User: A tyrosine sits amid the helices of this site on a DUF1722 domain-containing protein from the TACK group. How does the starting minibinder meet it?
Target: MLKEIPPLKVDSLSLADIHQFVYERFFEAKNHNDLNELIRFHTNNKYLFMAHSPNHLKKLGNLVANKNKDNPKEIFEKYYLIMRRLLQKNPTSRSHLNTVYHIVSHFSKDLTKEQKNEFLKIIENLKVDEKELRDILLTLKNWTMKFDKRYLIRQTYFLLFT
Starting binder: MSKKERREEVLETLDEAERLSEEISENISDEAFDELVKLIRSSVPNPLLREDVLKEIRVLKKLIEEGDREAEEALLIIVWYAIIASYFSSR

The predicted pose of the binder on its target:
């Protein structure tokens, strides 16, 4: 059983620590009133938000698309309210698995048939708890680095269970 | 059917989805798209997920026809997800 400490890391991050980091990054973008910074923020938190609430994530995505070309200040205010509600919902084992399925799909062209088979074997026997989820996230993080998946490398979701 | 046989079936389905997605992206093939729709209908038994995925891939095909290269990647991602999610939900 591998515990909360990754190799050589002194401290692990609580969910509250991760949420504080997310709020700080949000308010940096909001204070600049820059929708491009909001888009980047949204992208970096997509899978963390998916694990919390897919429904609220969809609403946040619609705001970022900004089809109606609303005032940036108004977009940030609406985003904040929805994001706050989203972060108050606890992830479940099922929501984490769903998030993992979405992440692994980014590796569709990178994995050999043997690697795909081994992943399926791991997941079909998975009784999702913190240790098993940590092991899967470590695997996905390692694949992210190995295959240079720049979209995924900054995902705050990978901070969970470190 | 054994777990190994189901995994092999899922892997074969993923291989076919990858091949069809590449044909759609490279050749704008309506025939490959029709085959992909058939694959999704046979591989995704949950009707809500199936119809959501079919709706999404039609949008993505139109974007691919317009030259959107991110839509090419998104097409394969959503199809892969649907097949994998269906495999585990049928347990």
């Amino acid at each position: 059983m591998l515990k909360e400490i990754p190799p050589l890391k002194v401290d692990s991050l609580s969910l509250a620590d991760i949420h504080q980091f997310v709020y700080e990054r949000f308010f940096e973008a909001k204070n600049h009133n820059d929708l491009n910074e909001l888009i980047r923020f949204h992208t970096n938190n997509k899978y963390l938000f998916m694990a919390h609430s897919p429904n609220h994530l969809k609403k946040l995505g619609n705001l970022v698309a900004n089809k109606n070309k609303d005032n940036p200040k108004e977009i940030f205010e609406k985003y904040y309210l929805i994001m706050r509600r989203l972060l108050q919902k606890n992830p479940t084992s099922r929501s984490h698995l769903n998030t993992v399925y979405h992440i692994v799909s980014h590796f569709s062209k990178d994995l050999t048939k043997e690697q795909k088979n081994e992943f399926l074997k791991i997941i079909e026997n998975l009784k999702v708890d913190e240790k098993e989820l940590r092991d899967i996230l470590l695997t996905l993080k390692n694949w992210t680095m190995k295959f240079d998946k720049r979209y995924l490398i900054r995902q705050t979701y990978f901070l969970l269970f470190t | 059917m054994s777990k190994k046989e189901r995994r092999e079936e899922v892997l074969e389905t993923l291989d076919e989805a990858e091949r069809l997605s590449e044909e759609i992206s490279e050749n704008i093939s309506d025939e490959a798209f029709d085959e992909l729709v058939k694959l999704i209908r046979s591989s995704v038994p949950n009707p809500l997920l199936r119809e959501d995925v079919l709706k999404e891939i039609r949008v993505l095909k139109k974007l691919i026809e317009e030259g959107d290269r991110e839509a090419e990647e998104a097409l394969l991602i959503i199809v892969w997800y649907a097949i994998i999610a269906s495999y585990f939900s049928s347990r």

Reply: That is the target's Tyr101, touched by Tyr81, Ile84 and Phe88 on the binder's fourth helix. The binder's first helix lies along the target's stretch from Lys113 to Glu124. All structures and binding outcomes here are computed, not measured.

User: What about changing the binder's arginine 7 to histidine, tyrosine 81 to serine and phenylalanine 88 to tyrosine?

Reply: This variant is predicted to bind worse and is dropped. Its placement is uncertain, but histidine may forfeit Arg7's salt bridge to the target's Glu124, and serine lacks the ring that meets Tyr101.

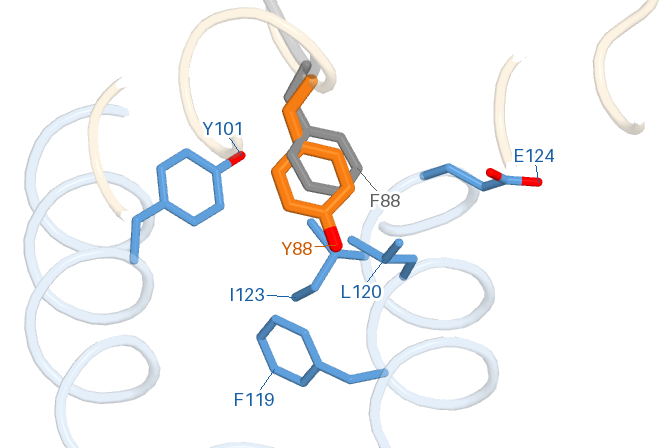
Phenylalanine 88 to tyrosine, overlaid on the earlier pose near Tyr101 and Ile123, with old side chain gray, new orange and target blue. Throughout, dashed lines are the polar contacts of just the one model drawn; the text counts only contacts that most of the models share.

User: And arginine 7 to glutamate with glutamate 18 to aspartate?

Reply: The pair is computed to be unfavorable. No reliable pose emerges, though the first substitution would bring like charges together at the target's Glu124, and the second shortens the partner of its Lys116.

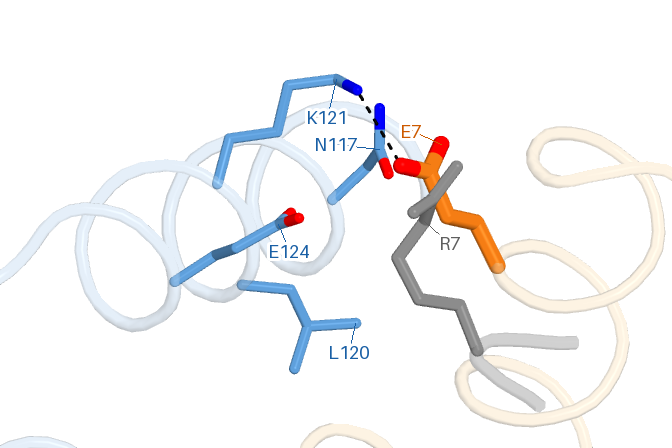
Arginine 7 to glutamate, with the target's Asn117, Lys121 and Glu124.

User: Isoleucine 77 to glutamine and phenylalanine 88 to arginine?

Reply: Predicted to bind far better, this becomes the best design so far. Gln77 keeps isoleucine's contacts with the target's Ser105 and His106, polar neighbors that may suit an amide. Arg88 gives up the target's Leu120 and Glu124 but hydrogen-bonds to the backbone of Ile123 and Leu126. Neither substitution can be credited alone.

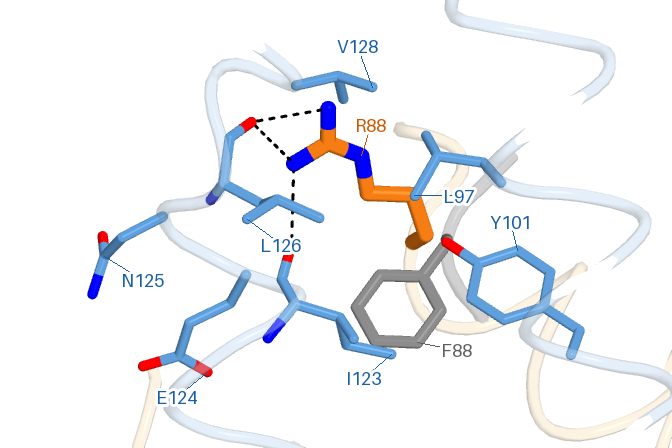
Phenylalanine 88 to arginine, with the target's Tyr101, Ile123 and Leu126.

User: From there, leucine 11 to aspartate and tryptophan 80 to tyrosine?

Reply: Expect a much weaker binder, with no dependable pose. Leu11 nestles among the target's Lys113, Lys116, Asn117 and Leu120, where a short, charged group probably replaces it poorly. The smaller ring's share is unknown.

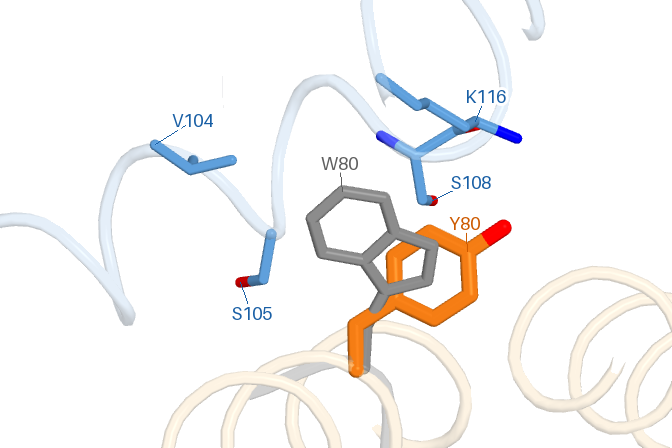
Tryptophan 80 to tyrosine, overlaid on the earlier pose by the target's Val104, Ser105 and Ser108.

User: What of glutamate 18 to asparagine and arginine 91 to glutamine?

Reply: They are expected to enhance affinity, and both are kept. Position 18 trades its salt bridge with the target's Lys116 for a hydrogen bond to the Ser108 backbone. Gln91 rests against the target's Glu124, whereas the arginine had no lasting contact in the preceding design.

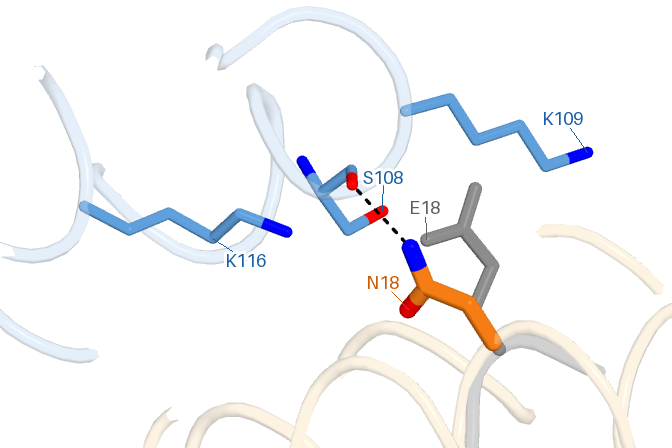
Glutamate 18 to asparagine, with the target's Ser108 and Lys116.

User: Leucine 11 to glutamate, arginine 88 to valine and glutamine 91 to alanine?

Reply: Binding is predicted to be worse. Glu11 hydrogen-bonds to the target's Asn117 but leaves Lys113 and Lys116, and the binder's Arg7 loses its own bond to Asn117. Val88 cannot donate arginine's hydrogen bond, and Ala91 only grazes the target's Glu124.

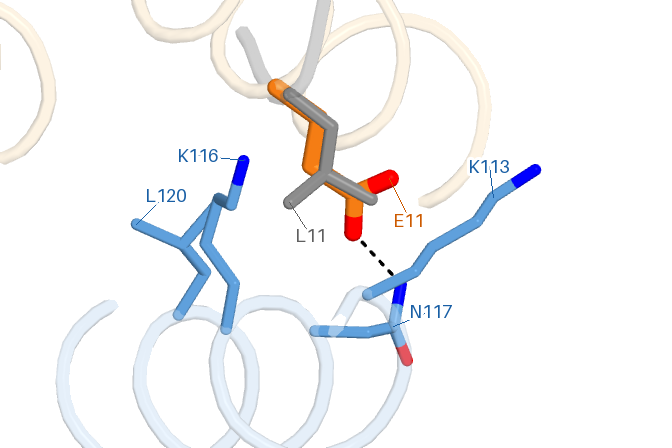
Leucine 11 to glutamate, with the target's Lys113, Lys116, Asn117 and Leu120.

User: How about arginine 7 to glutamate with arginine 88 to tyrosine?

Reply: This is computed to be strongly unfavorable. Glu7 touches only the target's Lys121, abandoning Asn117, Leu120 and Glu124. Tyr88 reaches Leu120 and Glu124 but loses Tyr101 and the bond to Leu126. The binder's Arg6 picks up a salt bridge with Glu124, apparently too little compensation.

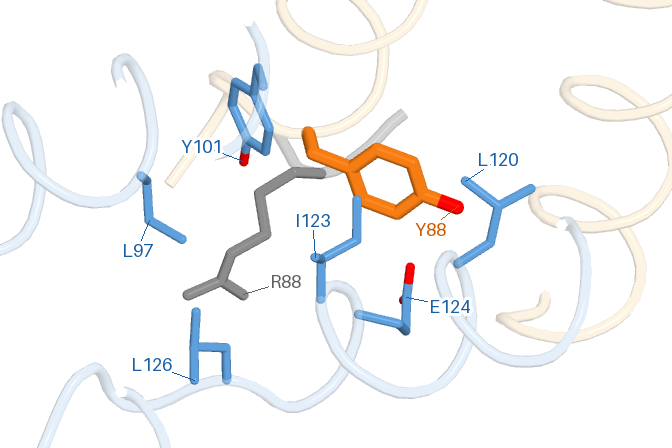
Arginine 88 to tyrosine, with the target's Tyr101, Leu120 and Ile123.

User: And arginine 7 to glutamate with leucine 11 to valine?

Reply: That variant is predicted to bind far worse and cannot be placed reliably. Besides the charge reversal, the shorter valine may not fill leucine's space beside the target's Leu120.

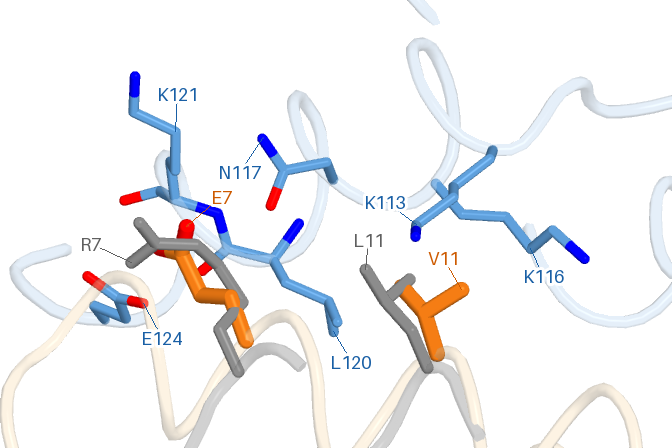
Arginine 7 to glutamate and leucine 11 to valine, overlaid on the earlier pose by the target's Lys116, Leu120 and Glu124.

User: Arginine 7 to isoleucine and glutamine 91 to arginine?

Reply: A large reduction in affinity is expected, and the pose is unresolved. Isoleucine offers nonpolar surface but cannot bond with the target's Asn117 or Glu124. Restoring the binder's Arg91 may also cost something.

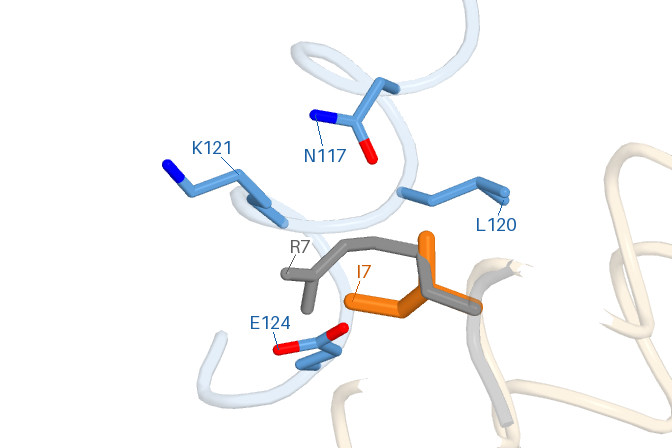
Arginine 7 to isoleucine, overlaid on the earlier pose by the target's Asn117, Leu120 and Glu124.

User: Lysine 3 to aspartate, arginine 7 to phenylalanine and tyrosine 87 to asparagine?

Reply: Together they are computed to be highly unfavorable. Without a trustworthy pose the reason is inferred: all three original residues adjoin the target's Glu124, and the variant removes positive charge and Tyr87's hydrogen-bonding hydroxyl while adding an acid.

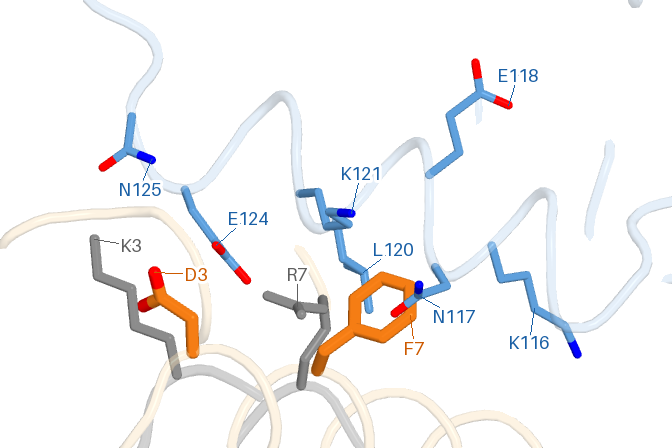
Arginine 7 to phenylalanine and lysine 3 to aspartate, overlaid on the earlier pose by the target's Lys121, Glu124 and Asn125.

User: Asparagine 18 to aspartate, alanine 85 to leucine and tyrosine 87 to histidine?

Reply: The result is expected to be a far weaker binder. Asp18 swaps the bond to the target's Ser108 backbone for a salt bridge with Lys116. Leu85 still touches the target's Tyr101, and His87 preserves tyrosine's contacts, so the contacts hardly explain a drop this large.

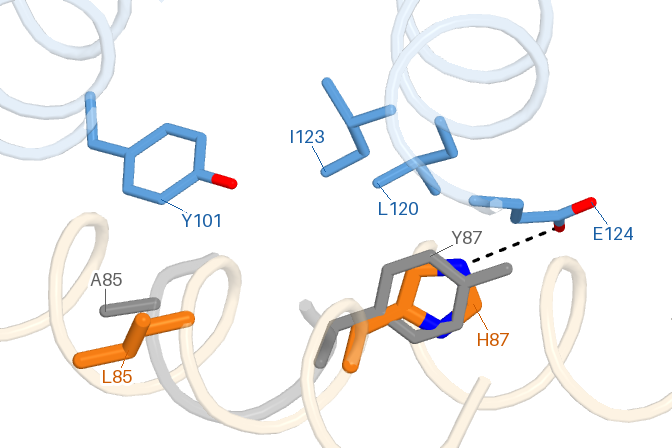
Tyrosine 87 to histidine and alanine 85 to leucine, with the target's Tyr101, Ile123 and Glu124.

User: What about isoleucine 84 to methionine and alanine 85 to threonine?

Reply: These are predicted to bind much worse. Met84 extends to the target's Val104 and Leu120, yet Thr85 scarcely meets Tyr101, and the binder's Arg88 slips off Ile123. The larger side chains may disturb the fit around Tyr101.

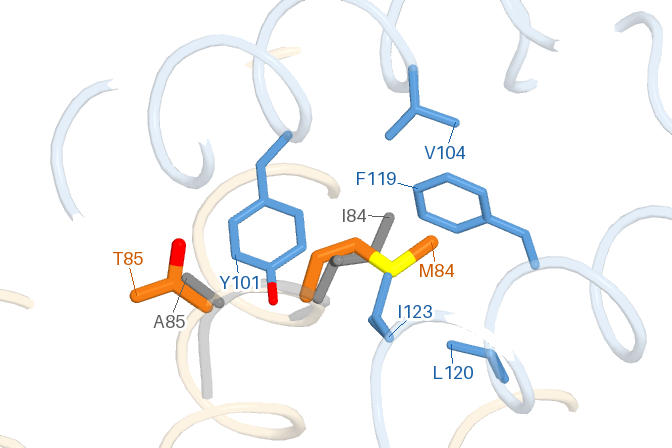
Isoleucine 84 to methionine and alanine 85 to threonine, with the target's Tyr101, Val104 and Phe119.

User: Asparagine 46 to aspartate, tryptophan 80 to serine and arginine 88 to phenylalanine?

Reply: This is computed to be favorable and becomes the best design so far. Ser80 loses tryptophan's contact with the target's Lys116 but hydrogen-bonds to Ser108. Phe88 exchanges the bond to the target's Leu126 for renewed contact with Leu120 and Glu124, and loop position 46 stays off the interface. The binder's Tyr81 regains a backbone hydrogen bond with the target's Ser105, perhaps because serine lets the helix settle closer.

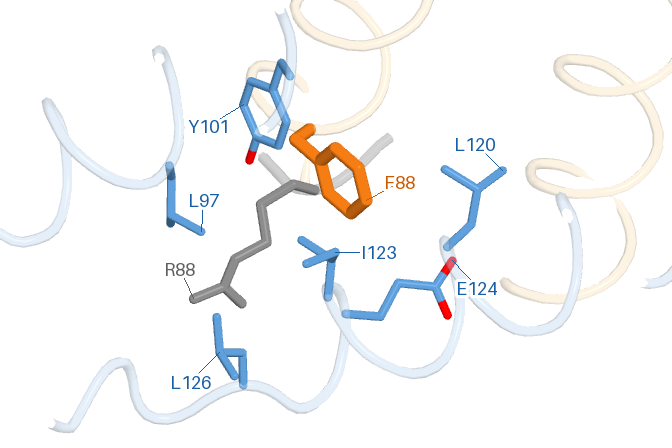
Arginine 88 to phenylalanine, with the target's Tyr101, Leu120 and Ile123.

User: Next, asparagine 18 to glutamate, tyrosine 81 to valine and phenylalanine 88 to alanine?

Reply: Affinity is expected to fall sharply, and no clear pose forms. The variant strips away both rings flanking the target's Tyr101, the hydroxyl bonding to Asn98 and the amide at Ser108; any of these could matter.

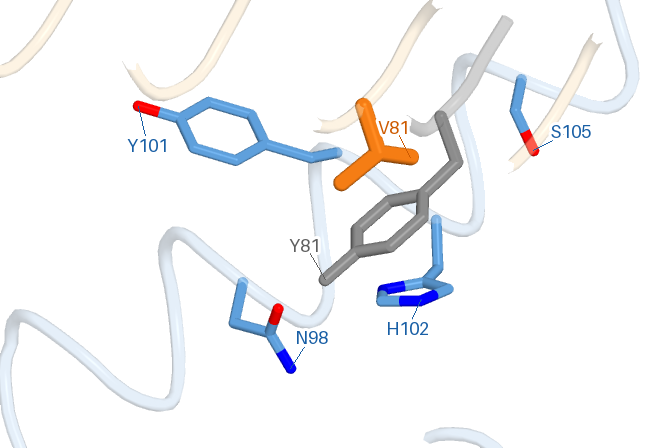
Tyrosine 81 to valine, overlaid on the earlier pose by the target's Asn98, Tyr101 and His102.

User: Glutamate 8 to lysine, leucine 76 to tyrosine and glutamine 77 to threonine?

Reply: Far worse binding is predicted, with the placement in doubt. Tyrosine might crowd the target's Ser108 and Lys109, and threonine is probably too short for the bond Gln77 now makes to the target's His102 backbone. The binder's Glu8 has no lasting target contact to lose.

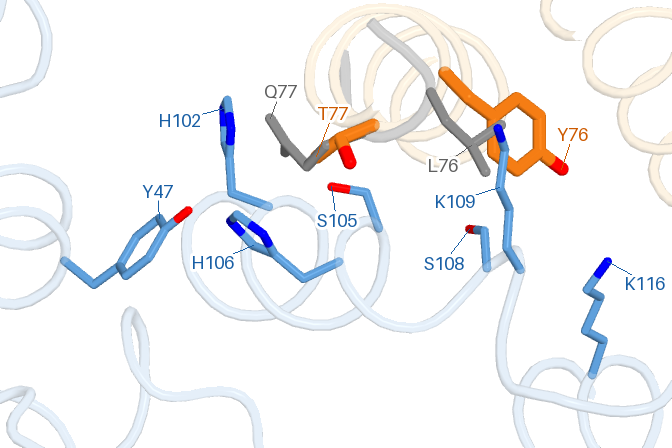
Glutamine 77 to threonine and leucine 76 to tyrosine, overlaid on the earlier pose by the target's His102, His106 and Lys109.

User: Lysine 3 to glutamate and tyrosine 87 to glutamate?

Reply: The variant is expected to be a much weaker binder. Glu3 sits against the target's like-charged Glu124, while Glu87 loses tyrosine's hydrogen bond to it and leaves the interface. Farther away, the binder's Asn18 detaches from the target's Ser108.

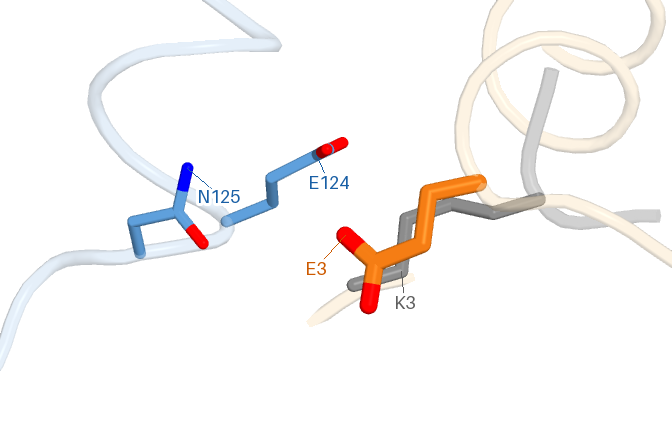
Lysine 3 to glutamate, with the target's Glu124 and Asn125.

User: Which design comes out best overall?

Reply: The one with Asn18, Asp46, Gln77, Ser80 and Gln91, and with Phe88 restored. It is predicted to bind far better than the start, through a confidently modelled interface.
Final binder: MSKKERREEVLETLDEANRLSEEISENISDEAFDELVKLIRSSVPDPLLREDVLKEIRVLKKLIEEGDREAEEALLQIVSYAIIASYFSSQ

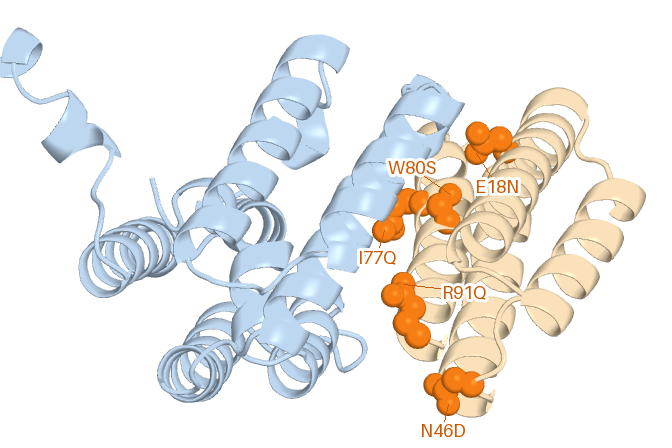
The final complex, with target pale blue, binder pale orange and side chains differing from the start as orange spheres.

User: So what does this target want?

Reply: Substitutions come in groups, so single-position preferences are inferences. Around the target's Tyr101, the predictions favor the binder's Tyr81 and Ile84, a small Ala85, and phenylalanine or arginine at 88. On the first helix they favor Arg7, spanning the target's Asn117 to Glu124, and nonpolar Leu11 against its Leu120. Along the target's His102 to Lys109, they favor neutral hydrogen-bonding side chains at binder positions 18, 77 and 80, beside Leu76. The target's Glu124 suits the binder's Lys3 and Tyr87. The predictions argue against acids at binder positions 3, 7, 11 and 87, replacing Arg7, and losing the ring at 81.